# Mutating a minibinder against a DUF2442 domain

The site on this DUF2442 domain-containing protein from Caldilineaceae mixes acidic side chains with hydrophobic ones, many of them on loops. A binder has to cover the greasy surface without stripping water from charges and backbone groups that it cannot pair. All the structures and binding effects here are inferred by computation, not observed in experiments.

Target sequence: MDRLLHPSSADIAGGYHTADPLTWPPEFVLAVTAVEHVAAHRLRLTFSDGYAREIDFEPFLTSSVHPQIRQFLDLENFLDFRLEDGDLVWGEYELCFAIADLYTGQL

Starting minibinder, 70 residues: SSSSADPEEILRKFNRLFAKDREEFLENIDELAGEVDEELLEEVEELFEEFGYTPSMREAFQEFVERVRQ

A model of the two together, with the target as the first chain:
Amino acid sequence: MDRLLHPSSADIAGGYHTADPLTWPPEFVLAVTAVEHVAAHRLRLTFSDGYAREIDFEPFLTSSVHPQIRQFLDLENFLDFRLEDGDLVWGEYELCFAIADLYTGQL
Amino acid sequence: SSSSADPEEILRKFNRLFAKDREEFLENIDELAGEVDEELLEEVEELFEEFGYTPSMREAFQEFVERVRQ
Repeated sequence: MDRLLHPSSADIAGGYHTADPLTWPPEFVLAVTAVEHVAAHRLRLTFSDGYAREIDFEPFLTSSVHPQIRQFLDLENFLDFRLEDGDLVWGEYELCFAIADLYTGQL
Repeated sequence: SSSSADPEEILRKFNRLFAKDREEFLENIDELAGEVDEELLEEVEELFEEFGYTPSMREAFQEFVERVRQ
């Protein structure tokens, strides 16, 4: 019973870090794992916890006055997105969003 | 960077830090702020306003501005 354990945690009823070569839950990293185009500027995002959300990006795009952002109102440009290390990105990060904003849908 | 004084490059670096996660942002934002003087910051601020932003991005950007001016 020794290895390990448990400065735990618990409950601490048992006096350990939890024991066993228990795989602690890995530190969760929220990320976009899949993207599906729904229509127009709407994308359905799936996140690393399995949650999915549909987001309409058009309001954000129309609120910008800068051509480097407004170019993405053109659907060909808009659909040329990629996932880079769990980030949803267009271009060279000119258009991107924090993962928390995507998760909550608050753009 | 100090080598180019390009406000678009600074904003892209900011965006990349902010997109990742809060911990990475905090760990790296002082270094980015050190690349920027007040004249460049004014150009970056103008660009940021023109690009548009979410409320959380604006909050983070104001934190960046404060670090440049410190």

Each mutant is built on, and compared with, the best design so far, called the reference.

1. F18→A trims a phenylalanine in the binder's first helix that rests on target A98. The mutant is predicted to outbind the starting design and becomes the reference. The alanine only grazes A98, but binder A19 gains a backbone hydrogen bond with target I99, binder K20 bonds to the backbone of target D85, and binder M57 reaches target C96. Although binder E50 loses its backbone bonds, removing the ring probably lets these neighbours settle closer.

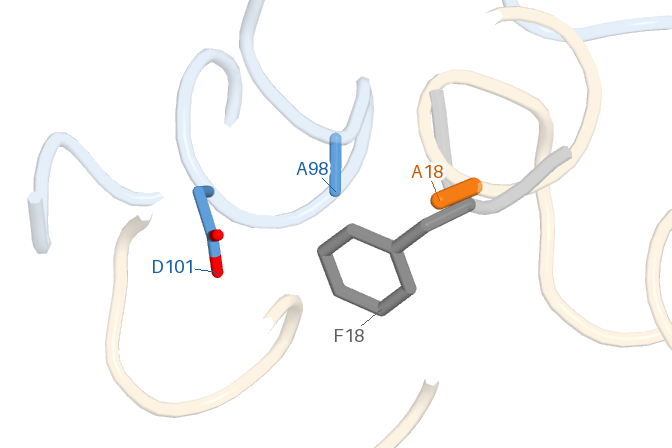
F18→A near target A98 and D101, with the old side chain gray, the new one orange and target residues blue. Dashes in these pictures mark polar contacts in a single prediction; the text counts only contacts that most of the models share.

2. N15→L replaces a first-helix asparagine that hydrogen-bonds to the backbone of target Y93 and lies against Y93 and C96. This renders the binder far less potent in the prediction. Leucine keeps only the C96 contact, and binder F51, T54 and M57 also lose packing, suggesting that the amide helps position the whole interface.

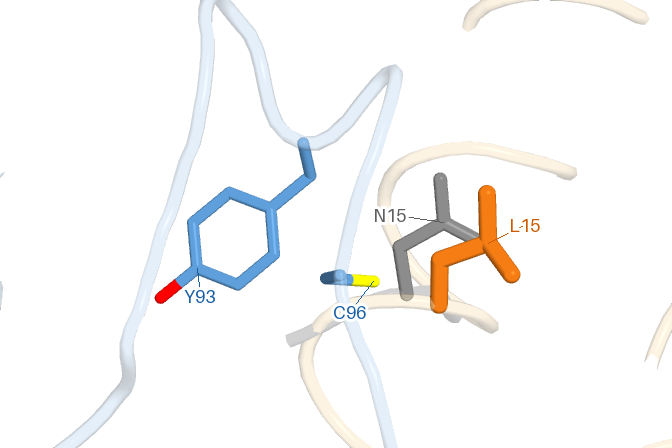
N15→L beside target Y93 and C96.

3. M57→W enlarges a fourth-helix methionine lying across target C96, F97 and A98. It is expected to weaken binding greatly. Tryptophan touches the same residues, so the contacts offer no explanation; perhaps a rigid ring fits less well than a flexible chain.

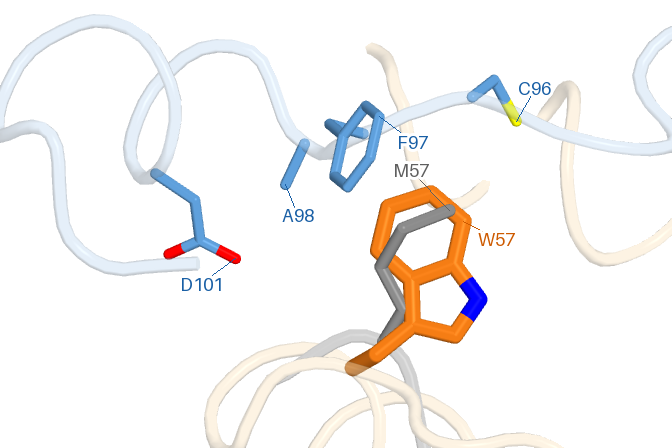
M57→W with target C96, F97, A98 and D101.

4. A18→V adds bulk to the alanine that skims target A98. With valine in place, the modelled binder binds worse. Position 18 gains no contact, while binder M57 loses target A98 and binder F51 loses target E94. Valine's size or lower helix propensity could be responsible.

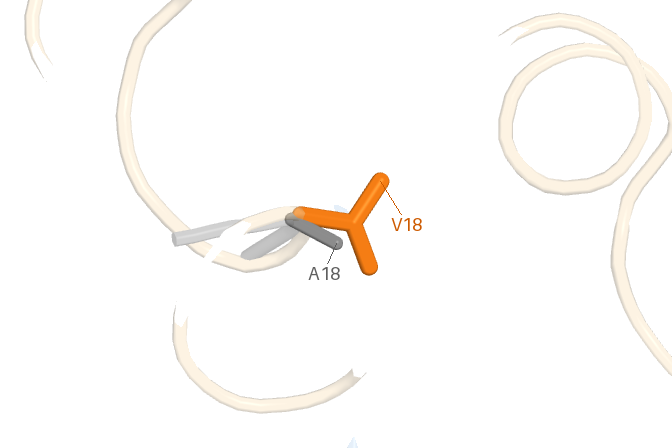
A18→V, with no target residue near enough to draw.

5. R12→K, K20→Y and F51→S alter a first-helix arginine against target E92, a loop lysine bonded to target D85 and D87, and a loop phenylalanine against target Q68 and E94. The mutant is predicted to fall far short of the reference. Binder K12 forms a salt bridge with target E92 and binder S51 a backbone bond to target H66. These apparently cannot offset losing the lysine's bonds and the phenylalanine's packing.

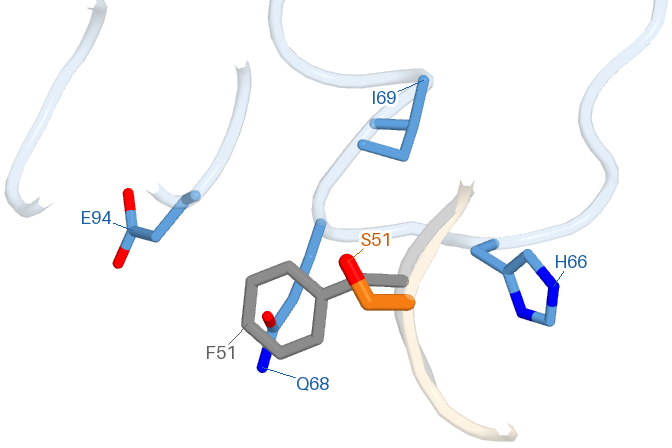
F51→S among target H66, Q68, I69 and E94.

6. A19→N, E50→V and G52→P change the alanine backbone-bonded to target I99, a third-helix glutamate brushing target H66 and Q68, and a loop glycine near target F60, H66 and I69. Computed potency drops sharply. No reliable binding arrangement emerges, so new contacts cannot be assigned.

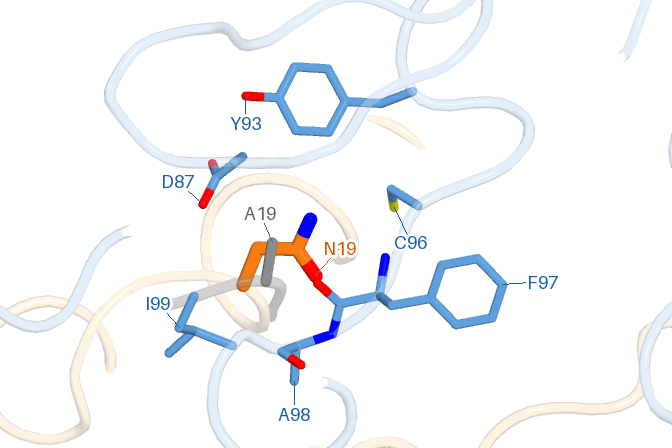
A19→N with target D87, Y93 and C96 through I99.

7. R12→Y, N15→W and G52→I replace the arginine on target E92, the asparagine bonded to target Y93 and the glycine near target I69. Binding is expected to be much weaker. The binder cannot be placed with confidence. Losing the asparagine's hydrogen bond may contribute, as with leucine.

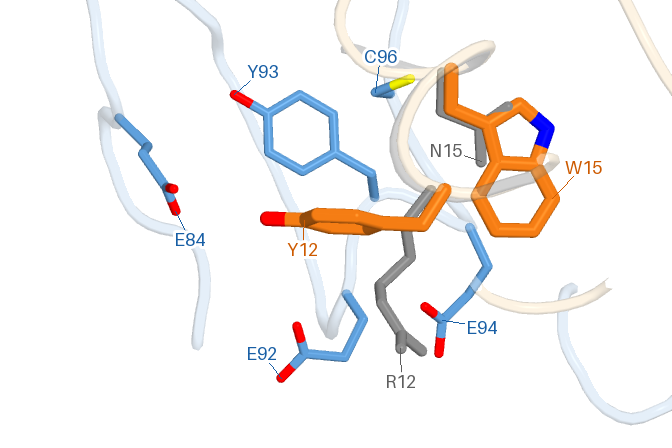
N15→W and R12→Y near target E84, E92, Y93, E94 and C96.

8. K20→R, T54→F and M57→Y alter the lysine paired with target D87, a loop threonine that bonds to target D101 and contacts F97 and L107, and the methionine over target C96 through A98. The prediction is for far worse binding. The complex is uncertain, though two aromatic rings might crowd the surface around target F97.

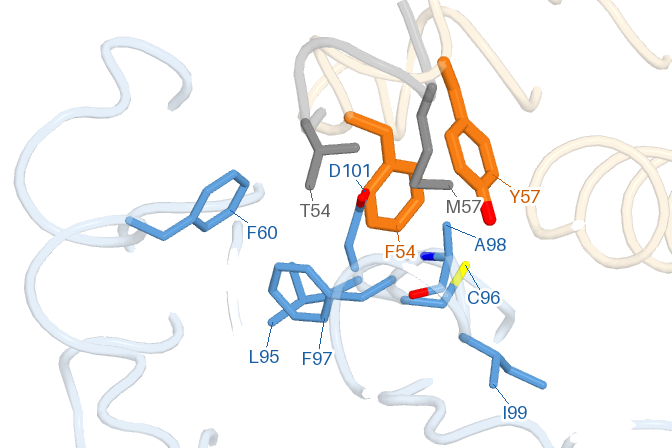
T54→F and M57→Y with target F60, L95 through I99, and D101.

9. R12→N, K20→Y and S56→Y replace the partners of target E92 and D87, plus a fourth-helix serine hydrogen-bonded to target D101. The mutant is computed to underperform the reference by a wide margin. It finds no convincing orientation, possibly because polar anchors are removed from separate parts of the site.

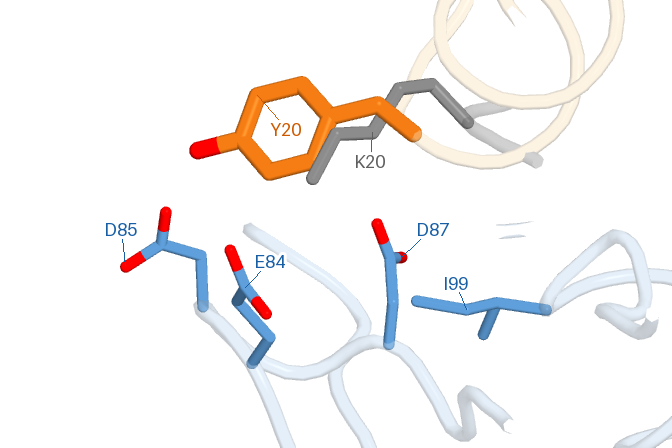
K20→Y near target E84, D85, D87 and I99.

10. E50→A shortens the glutamate that lightly touches target H66 and Q68. It leaves the binder much less potent in the model. Alanine still brushes H66, and so small a change in contacts does not explain the loss.

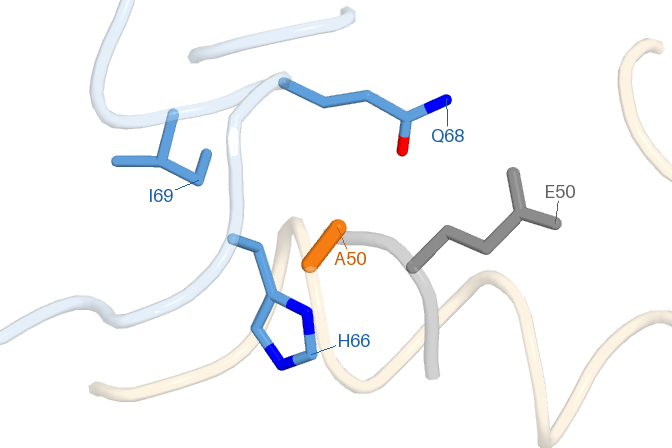
E50→A beside target H66, Q68 and I69.

11. P55→S replaces the proline that opens the fourth helix and just reaches target L107. It is expected to weaken binding. Serine makes no persistent target contact, and the proline may also have steadied its binder neighbours T54 and S56.

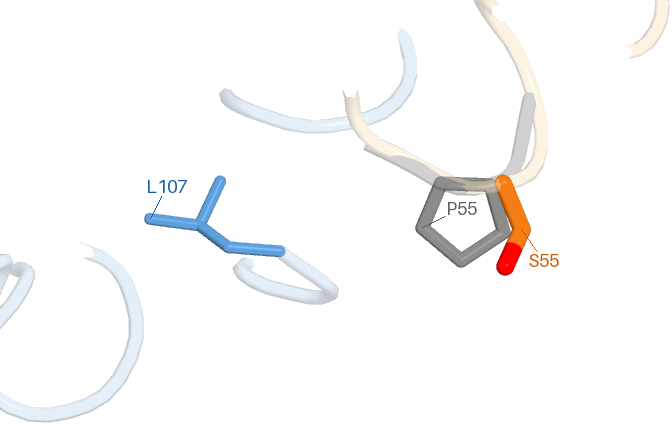
P55→S next to target L107.

12. R12→E, E23→A and F51→M change the arginine on target E92, a second-helix glutamate with no stable target contact, and the phenylalanine against target Q68 and E94. With these in place, the binder is predicted to bind better and becomes the reference. Methionine keeps the ring's partners, the alanine remains out of contact, and binder E12 sits near the like-charged target E92. Methionine may fit more comfortably, but the contacts do not explain the gain, and no single mutation can claim it.

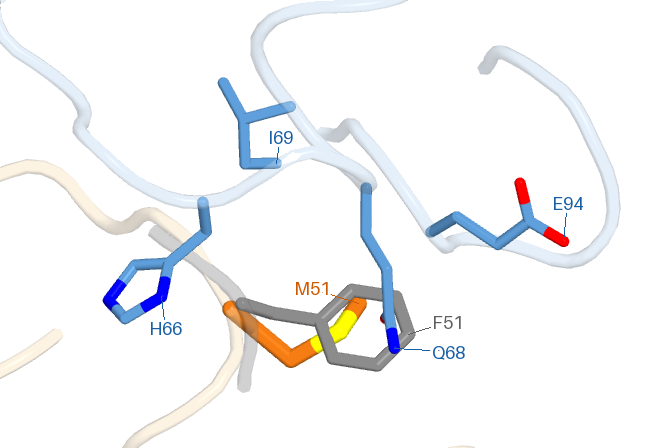
F51→M among target H66, Q68, I69 and E94.

13. K20→Y, now alone, replaces the lysine that bonds to the backbone of target D85 and forms a salt bridge with D87. The mutant trails the reference badly in predicted binding. Tyrosine leans on D87 but makes neither bond, and binder A19 loses its contact there. This acidic patch seems to need more than packing.

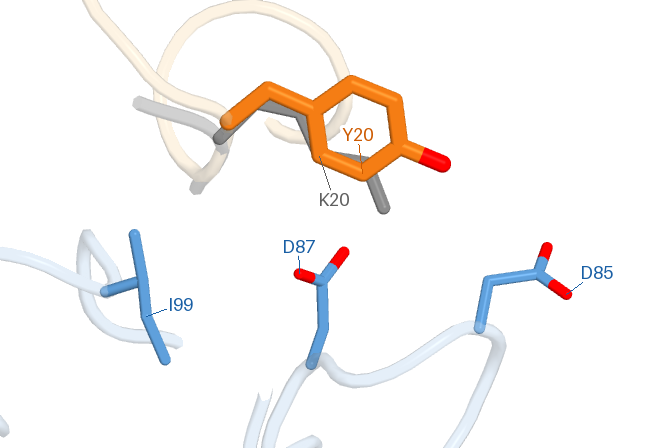
K20→Y with target D85, D87 and I99.

14. N15→D, K20→W and M57→T replace the residues bonded to target Y93, paired with target D87 and lying over target F97, respectively. They render the binder far less potent by calculation. No dependable complex results, which fits the sensitivity of each position to single mutations.

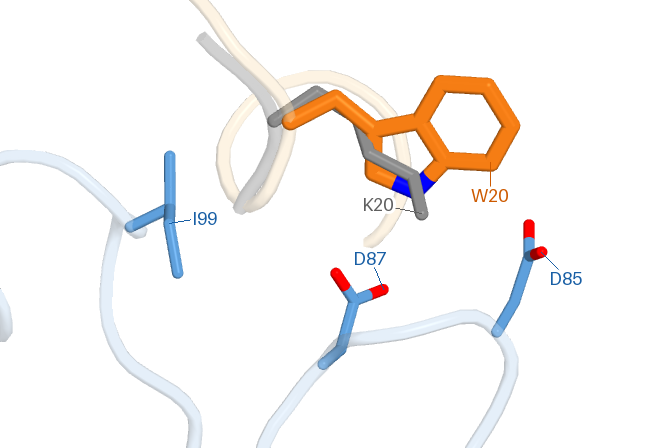
K20→W laid onto the earlier design's pose, with target D85, D87 and I99.

15. E12→F, K20→R and D21→Y change the glutamate near target E92, the lysine at target D85 and D87, and a loop aspartate grazing target I99. They are expected to weaken binding severely. Arginine keeps the lysine's bonds, but the binder shifts: its F12 lands on target Q68 and E94, its M51 trades target E94 for H66 and I69, and its Y21 has no lasting contact. The displacement may be what costs it.

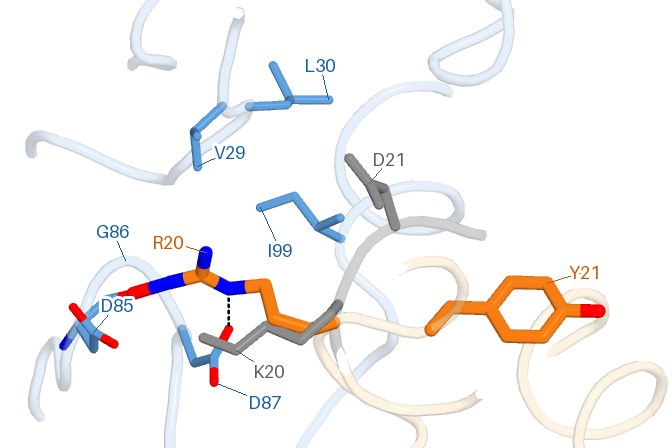
K20→R and D21→Y near target V29, L30, D85 through D87, and I99.

16. M57→L puts a branched side chain in place of the methionine over target C96, F97 and A98. The modelled binder binds far worse. Leucine misses F97, binder T54 loses its bond to target D101 while picking up target F60, and binder E49 loses its backbone bond to target H66. As with tryptophan, hydrophobicity seems insufficient without methionine's shape.

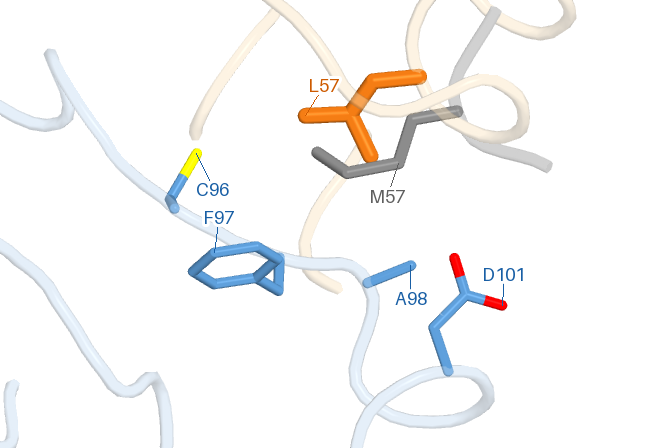
M57→L with target C96, F97, A98 and D101.

17. A18→V, E49→A and Y53→F alter the alanine near target A98, a third-helix glutamate whose backbone bonds to target H66, and a loop tyrosine skimming target F60. The mutant is predicted to lag far behind the reference. The contacts are unchanged and do not explain this, although valine was already unfavorable alone.

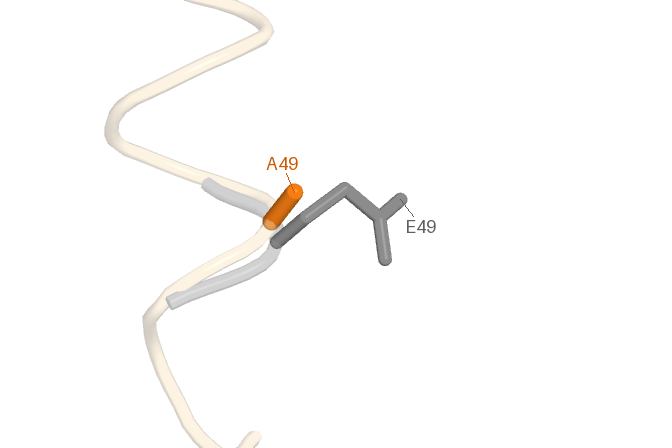
E49→A, with no target residue near enough to draw.

18. R16→W, A19→I and G52→L replace a first-helix arginine that pairs with target E84 and rests on Y93, the alanine at target D87 and I99, and the glycine near target F60 and I69. Computed potency falls steeply. Tryptophan hydrogen-bonds to target Y93, isoleucine adds target C96 through A98, and leucine meets target F60, S64 and I69. Yet the E84 salt bridge is gone and binder K20 loses its bond to target D85, so the added packing probably comes at too high a polar cost.

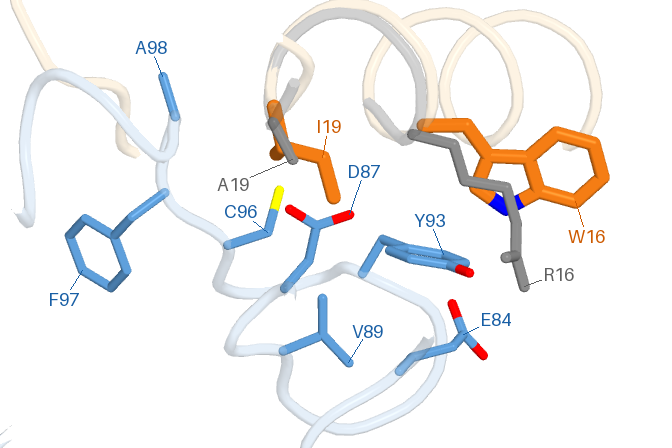
A19→I and R16→W with target E84, D87, V89, Y93 and C96 through A98.

The best design is mutant 12, carrying R12→E, F18→A, E23→A and F51→M. It is predicted to bind far better than the starting design, with a confidently modelled interface.

Final sequence: SSSSADPEEILEKFNRLAAKDRAEFLENIDELAGEVDEELLEEVEELFEEMGYTPSMREAFQEFVERVRQ

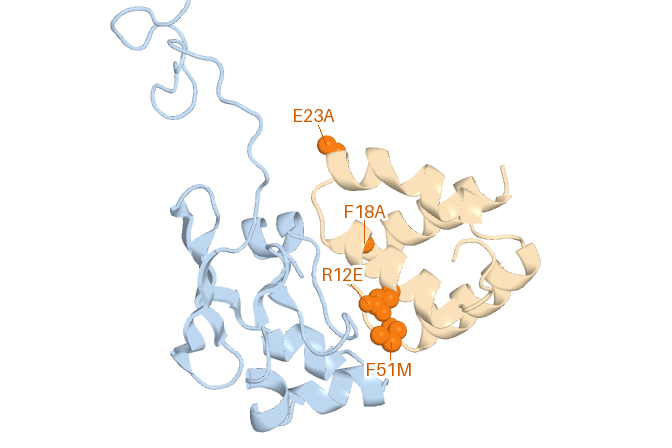
The final complex, with the target pale blue, the binder pale orange and side chains that differ from the start as orange spheres.

The predictions favor a binder with well-placed polar anchors around modest hydrophobic packing. On one side, binder N15 offers an amide to the backbone of target Y93, binder R16 a positive charge to target E84, and binder K20 an amine to target D85 and D87. Alanine is preferred at binder position 18, next to the backbone bond between binder A19 and target I99. On the other side, the small hydroxyl residues T54 and S56 of the binder engage target D101, while its flexible M57 covers target C96 through A98. Methionine at binder position 51 is compatible with target Q68 and E94, though its own contribution is not isolated.

The predictions disfavor bulk at binder position 18, hydrophobic or aromatic replacements for N15 and K20, and branched or aromatic ones for M57. They also favor keeping binder E50 and P55 despite their faint contacts, and discourage trading established polar bonds for extra packing.